User: The target is a DUF4440 domain-containing protein.

Target sequence: MTDDERAIRNVVDTWLAASKTGDLDTVLGLMTDDVLFLTPGQAPFGKDAFSKMSGGIKDVHIDGTSDIQEVQVFGEIAYLRNALRIVVTMPDGKVARRSGQTLTILRKEADGKWRVVRDANLVMADNA

Starting nanobody, numbered sequentially: EVQLVESGGGLVQAGGSLRLSCVASGILPPNAIMAWYRQPPGNERDWVATIQGDSTSYADSVKGRFTVSRDNAKNTLYLQMNSLEPEDTATYYCWDVNRLIWGQGTLVTVSS

The predicted pose of the binder on its target:
Amino acid sequence: MTDDERAIRNVVDTWLAASKTGDLDTVLGLMTDDVLFLTPGQAPFGKDAFSKMSGGIKDVHIDGTSDIQEVQVFGEIAYLRNALRIVVTMPDGKVARRSGQTLTILRKEADGKWRVVRDANLVMADNA
Amino acid sequence: EVQLVESGGGLVQAGGSLRLSCVASGILPPNAIMAWYRQPPGNERDWVATIQGDSTSYADSVKGRFTVSRDNAKNTLYLQMNSLEPEDTATYYCWDVNRLIWGQGTLVTVSS
């Protein structure tokens, strides 16, 4: 495993761990200023909208698992395909399950860190 | 594009009532988990109520005063709010839990 591939896998791990604990500042630091997120049924949105949507939601537990399917590095650009499983637990105990894959483009920025620049998220409700 | 649009907010005196609506632009699956949340000024979004099929649940702070319901023919979720208190002042959001889609919110202000 190359140093670049290891760094990209570490971005995924850091993102998931920070998301589980609500550490928004860490998650925002893993994306470029011009990041775009693409999700079915919604217009593309950027870093500011991501920050507002990820603000604290009291008493909801979101747990996620990741199974990285491929990582390809082309100099300072890479793509990552990831299989995700997301479980949302409501305060009353109701559970919504989501799964699917993401295709993520990363860029190695001038400080040597890999950051997400584009994310196509095909994770959908399992009961849809 | 799937959207949720809340309406029915406004200024009301303590003890009064309001009915909030949340209209979905696409079909809400009959067994979707739908919720109402509220965000008081300067605070996190607090859970208010959940509905899935015929099953409803409420936060302790609103039990007996608020009722969540849905009209599948109109693709609409409702929140009936009675016996309102100033502490109920917040922006109220409709949330499709399965799809993680939020509405834009509607402001409710309860004056003393």

None of these binders has been made or tested; all structures and binding effects are predictions.

The first mutant combines I33L, S57G, N98S and M100 in place of Leu100 (L100M). Ile33 in CDR1 rests on target Lys94 and Ala96, and Ser57 in CDR2 hydrogen-bonds to target Asp92 and Lys94. In CDR3, Asn98 and Leu100 meet target Arg98. Is binding unchanged?

Expert: No, predicted binding goes up, and this becomes the reference. Leu33 also reaches target Met90 and Val95, while Gly57 gives up the hydrogen bonds and Ser98 and Met100 stay on target Arg98. Broader hydrophobic packing may help, though no substitution is isolated.

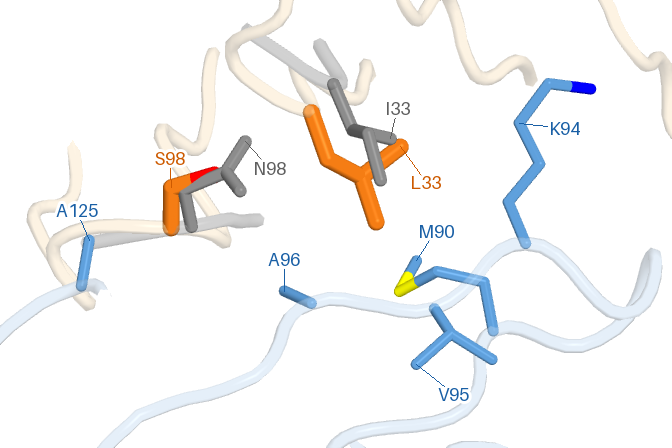
I33L and N98S with target Met90, Lys94, Val95 and Ala96, showing old side chains in gray, new ones in orange and target residues in blue. The close-ups each come from a single predicted structure, whose polar contacts are dashed; a bond that most other predictions lack is treated as absent in the text.

User: I'm tempted to drop P30K, A32L, Q52D and R99N from the panel. Pro30 and Ala32 make no lasting contact, Gln52 touches target Lys94 and bonds to the Val95 backbone, and Arg99 grazes target Arg98. Would I miss a better binder?

Expert: No, it is predicted to bind about the same, so the reference stays. Asp52 keeps target Lys94 but loses the backbone bond, and the other positions remain peripheral.

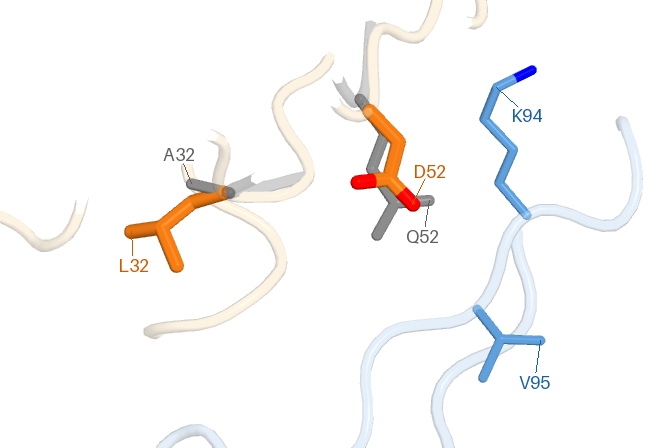
Q52D and A32L with target Lys94 and Val95.

User: In what direction, if any, would L33W, A35E, W95I and V97Y move binding? Leu33, Trp95 and Val97 all lie against target Met90, which Ala35 brushes.

Expert: Sharply downward in the prediction, with no reliable bound arrangement. Larger rings and a new charge may disrupt the hydrophobic fit around target Met90.

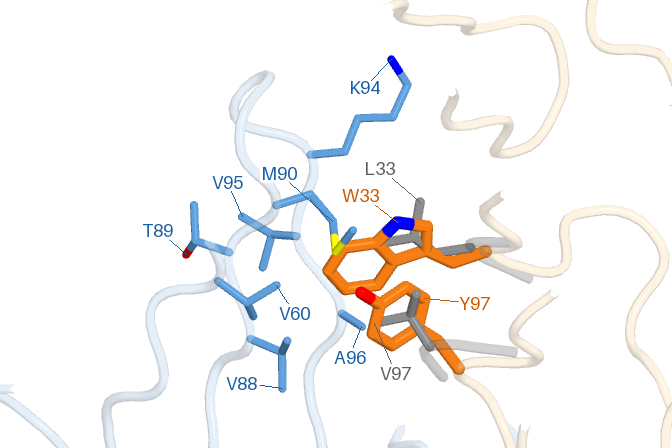
L33W and V97Y laid onto the reference pose, with target Val88, Met90 and Ala96.

User: Do L33D, T56Q, V97Y and S98M leave binding unchanged? Leu33 and Val97 cover target Met90, while Thr56 and Ser98 make backbone hydrogen bonds with target Lys94 and Arg98, respectively.

Expert: No, predicted binding falls steeply, and the model cannot settle on a placement. V97Y appears again, but aspartate on a hydrophobic patch could be equally costly.

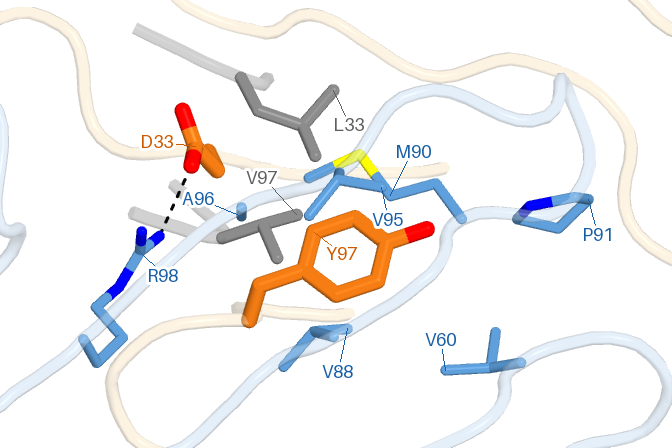
V97Y and L33D with target Val88, Met90 and Val95.

User: Would skipping S55E, T56N, W95V and M100S cost me a better binder? Ser55 and Thr56 bond to target Lys94, Trp95 covers target Ile57, Val60 and Met90, and Met100 leans on target Arg98.

Expert: No, drop it; predicted binding declines. Ser100 hydrogen-bonds to target Arg98, but the two bonds to target Lys94 vanish. Val95 loses its contacts, probably because it is too short.

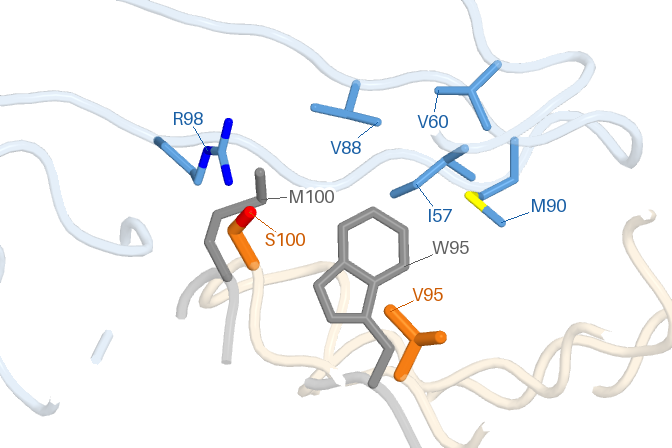
M100S and W95V with target Ile57, Val60, Met90 and Arg98.

User: Which way would L33R, S55P, W95M and I101L move binding? Leu33 and Trp95 flank target Met90, Ser55 bonds to target Lys94, and Ile101 touches target Gln42.

Expert: Far downward, by prediction, and no dependable complex emerges. Arginine near target Lys94 may be repelled, and proline has no hydroxyl to replace serine's.

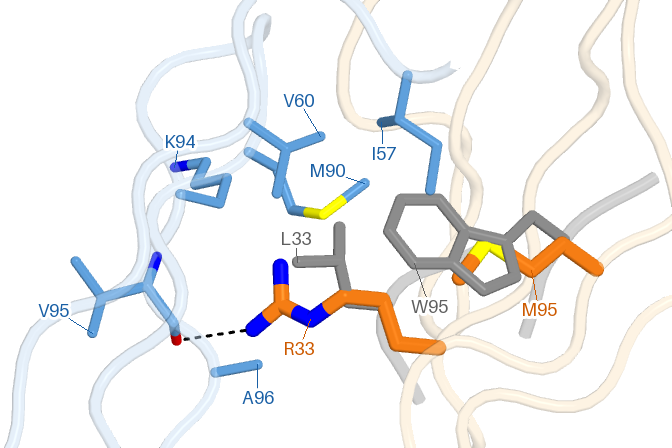
L33R and W95M with target Val60, Met90 and Lys94.

User: Does binding stay the same with P29L, A32D, Q52E and R99N? Pro29 and Ala32 are off the interface, Gln52 meets target Lys94 and Val95, and Arg99 skims target Arg98.

Expert: No, predicted binding rises, making this the reference. Glu52 lies against target Lys94 without the bond to Val95, and framework Glu44 gains target Gly56 and Lys58. A more negative binder may suit these lysines, though the earlier mutant with Q52D and R99N made no gain.

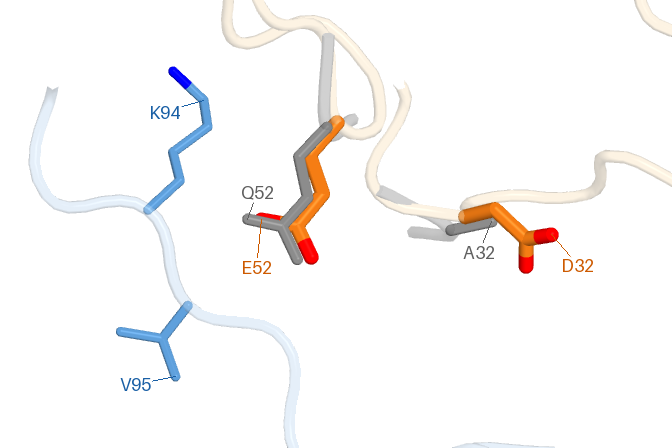
Q52E and A32D with target Lys94 and Val95.

User: I might leave out L33Y, S98P, M100N and I101Y. Leu33 sits on target Lys94, Val95 and Ala96, Ser98 and Met100 meet target Arg98, and Ile101 grazes target Gln42. Would I miss an improvement?

Expert: No, the predicted binding is weaker. Tyr33 bonds to the backbone of target Lys94 and Val95, and Tyr101 to that of target Pro40. However, binder Thr50 loses target Met90 and Asp92, which may outweigh those additions.

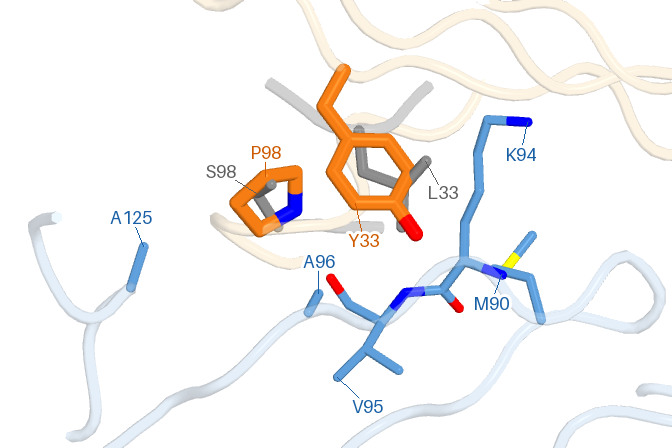
L33Y and S98P with target Met90, Lys94, Val95 and Ala96.

User: Where would P30A and E52D take binding? Pro30 has no regular partner, and Glu52 touches target Lys94.

Expert: Predicted binding stays about put, and so does the reference. Asp52 still reaches target Lys94, suggesting that either acid serves.

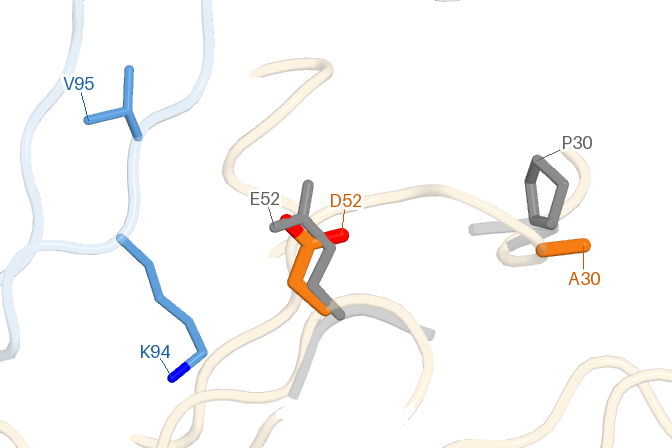
E52D and P30A with target Lys94 and Val95.

User: Do T50S, S55T, G57I and V97I leave binding unchanged? Thr50 contacts target Met90 and Asp92, Ser55 bonds to target Lys94, and Gly57 skims Asp92 and Lys94. Val97 rests on target Val88, Met90 and Ala96.

Expert: No, predicted binding drops heavily, with no trustworthy docking. Most of these changes are conservative, but added bulk at binder position 57 or 97 may exceed the available room.

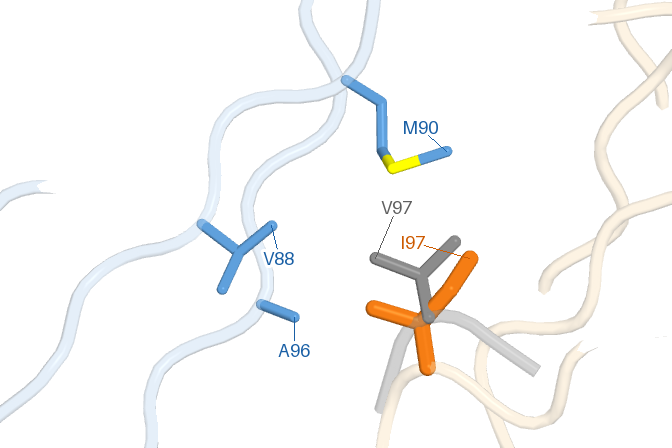
V97I with target Val88, Met90 and Ala96.

User: I'm tempted to drop L28S and P30R, since neither CDR1 residue holds a contact. Would I miss a better binder?

Expert: Yes, keep it; it is predicted to bind better and becomes the reference. Neither new residue engages the target, although framework Arg45 gains a hydrogen bond to the backbone of target Lys52. Any effect seems indirect, and the contacts don't reveal its origin.

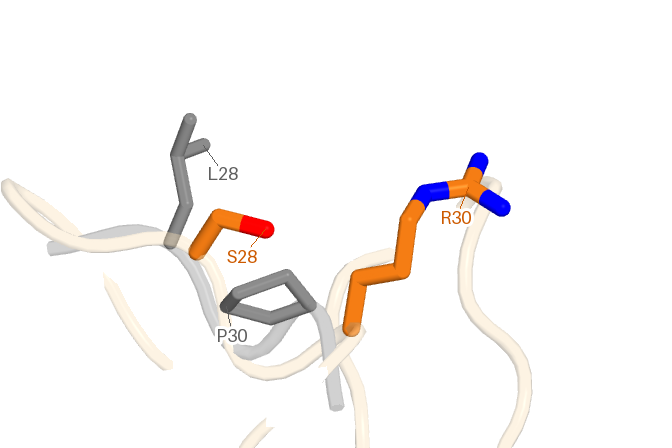
L28S and P30R, with no target residue close enough to draw.

User: In what direction would L33I, S55L, S98K and M100L move binding? Leu33 touches target Lys94, Val95 and Ala96, Ser55 bonds to Lys94, and Ser98 and Met100 meet target Arg98.

Expert: Strongly downward, as modelled. Ile33 loses target Val95, Leu55 cannot make serine's bond, and binder Thr50 again leaves target Met90 and Asp92. Lys98 keeps the backbone bond, but its charge may sit poorly near target Arg98.

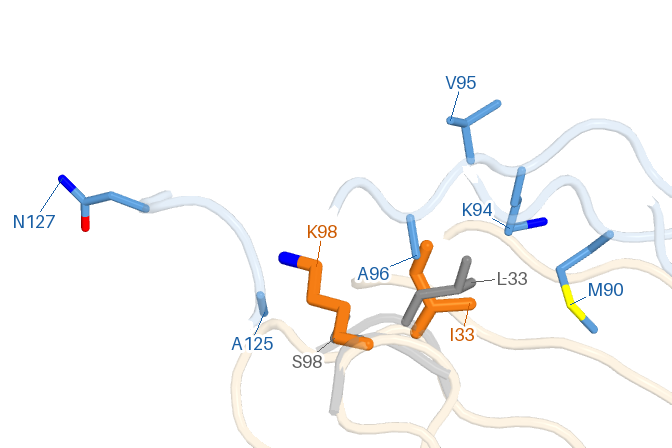
L33I and S98K with target Lys94, Val95 and Ala96.

User: Is binding unchanged by S28P and D54S? Neither Ser28 nor Asp54 stays in contact with the target.

Expert: Yes, essentially unchanged in the prediction. Both replacements also stay clear of the target, and the reference stands.

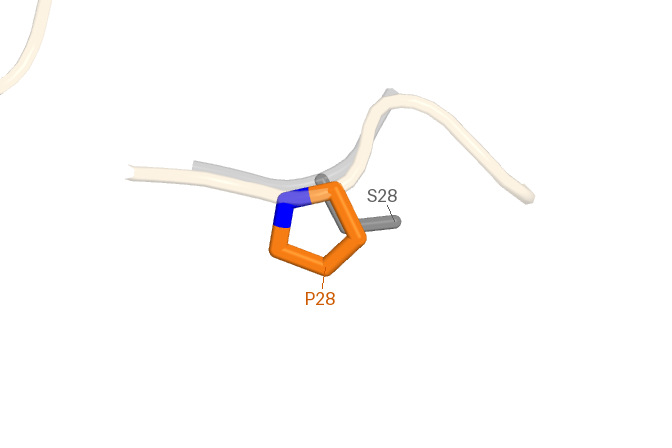
S28P, with no target residue near enough to show.

User: Would omitting E52Q, W95Y, N99D and M100I lose a better binder? Glu52 touches target Lys94, Trp95 covers target Val60 and Met90, and Asn99 and Met100 engage target Arg98.

Expert: No, expected binding declines. Gln52 regains the backbone bond to target Val95, but Tyr95 loses its packing, Asp99 loses its bond to target Arg98, and binder Arg45 releases target Lys52 and Lys58. Together these losses plausibly dominate.

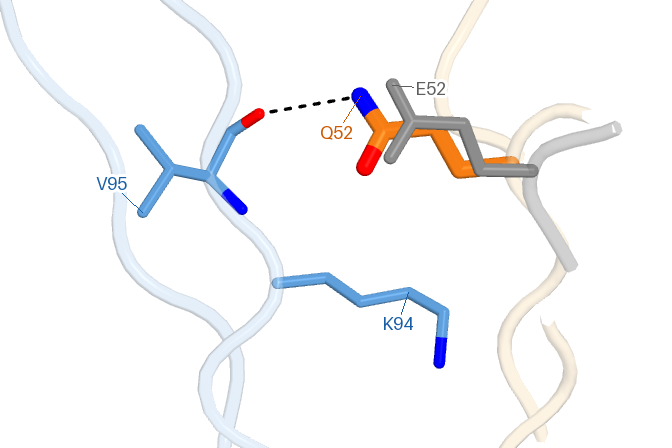
E52Q with target Lys94 and Val95.

User: Which way would S98D and N99Y push binding? Both original residues make backbone hydrogen bonds with target Arg98.

Expert: The prediction is far downward. Asp98 keeps its bond but forms no salt bridge, while Tyr99 only grazes target Arg98. Binder Arg45 also loses target Lys52. These modest changes don't fully explain so large a fall.

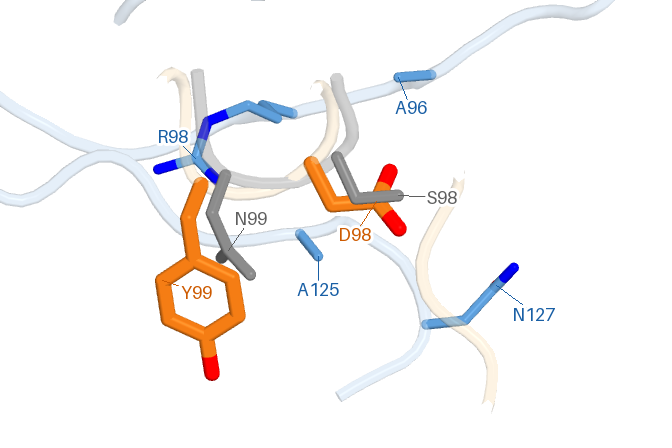
S98D and N99Y with target Ala96, Arg98 and Ala125.

User: Do W95L and S98D leave binding unchanged? Trp95 lies on target Val60 and Met90, and Ser98 bonds to target Arg98.

Expert: No, computed binding goes down. Asp98 again keeps the backbone bond, but Leu95 loses contact and binder Tyr37 leaves target Ile57. Leucine probably cannot fill tryptophan's space, though S98D may share the blame.

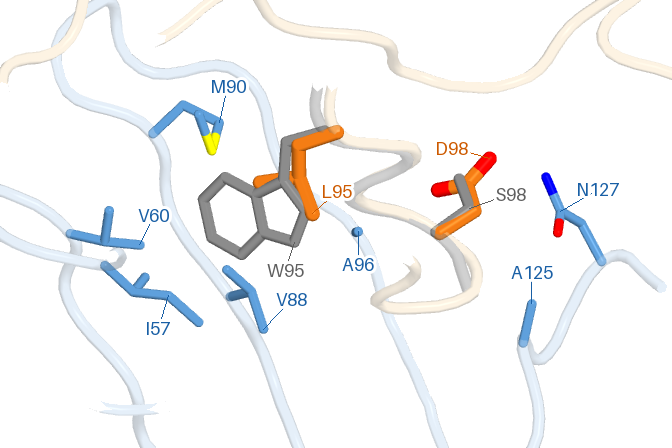
S98D and W95L with target Ile57, Val60 and Met90.

User: Suppose I drop T50V, G57S, W95F and S98R. Thr50 bonds to target Asp92, which Gly57 brushes; Trp95 covers target Val60 and Met90; and Ser98 bonds to target Arg98. Would I miss a better binder?

Expert: No, predicted binding is much weaker. Ser57 bonds to target Asp92 as Val50 loses it, and binder Arg98 keeps the backbone bond while touching target Ala96. Phe95 has no lasting contact, suggesting that a smaller aromatic ring is insufficient.

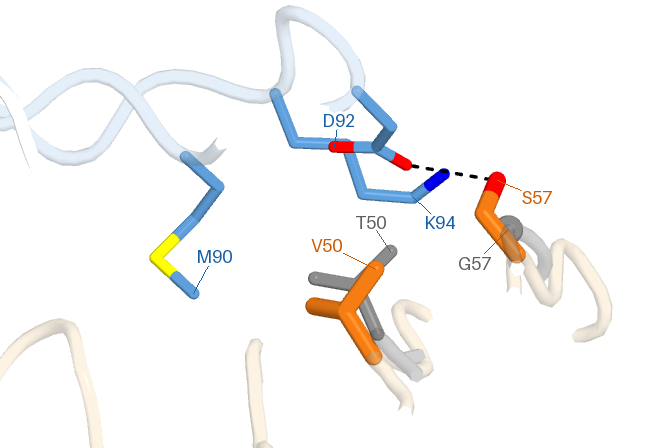
T50V and G57S with target Met90, Asp92 and Lys94.

User: In what direction, if any, would G57R and I101K move binding? Gly57 skims target Asp92 and Lys94, and Ile101 grazes target Gln42.

Expert: Downward, according to the model. Arg57 lies against target Asp92 without a salt bridge, Lys101 remains marginal, and binder Glu52 loses target Lys94. Added positive charge near that lysine may be unfavorable.

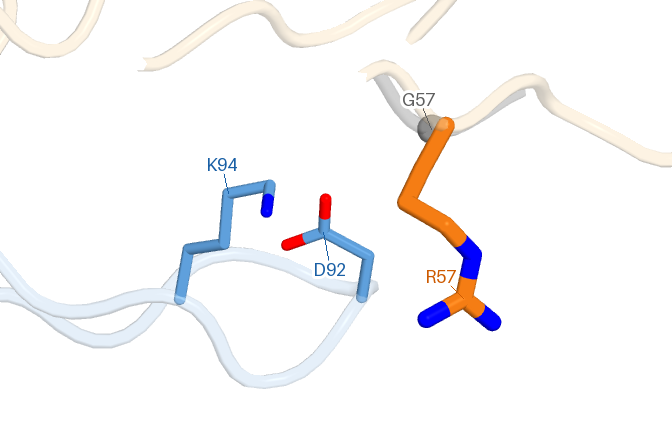
G57R with target Asp92 and Lys94.

User: Which design is best overall?

Expert: The reference carrying L28S, P29L, P30R, A32D, I33L, Q52E, S57G, N98S, R99N and L100M. It is predicted to bind far better than the start, with a confidently modelled interface.

Final sequence: EVQLVESGGGLVQAGGSLRLSCVASGISLRNDLMAWYRQPPGNERDWVATIEGDSTGYADSVKGRFTVSRDNAKNTLYLQMNSLEPEDTATYYCWDVSNMIWGQGTLVTVSS

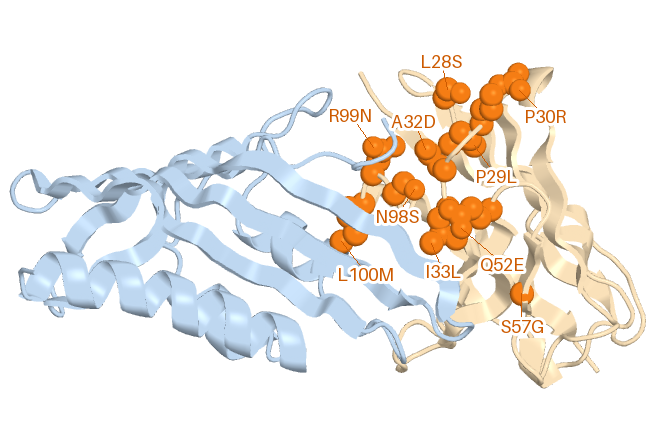
The final complex, with the target in pale blue, the binder in pale orange and side chains that differ from the start as orange spheres.

User: What does this target want from a binder?

Expert: The predictions favor hydrophobic cover for target Ile57, Val60, Val88 and Met90, supplied by binder Tyr37, a large Trp95 and a compact Val97. Every mutant replacing Trp95 or Val97 fares worse, although always alongside other substitutions.

Along target Asp92 to Ala96, they favor binder Leu33 for packing, hydroxyls at Thr50 and Ser55, an acid at 52 and a small Gly57. Target Arg98 takes backbone bonds from binder Ser98 and Asn99 and packing from Met100. The framework contributes too: binder Arg45 bonds to the target backbone between Lys52 and Lys58, Asp46 forms a salt bridge with that Lys58, and Trp47 rests on target Pro91 and Asp92.

The predictions argue against charges or large rings at binder position 33, bulk at 57 or 97, and charged side chains at 98. Binder positions 28 to 30 and 32 make no steady contact and offer the most room to vary.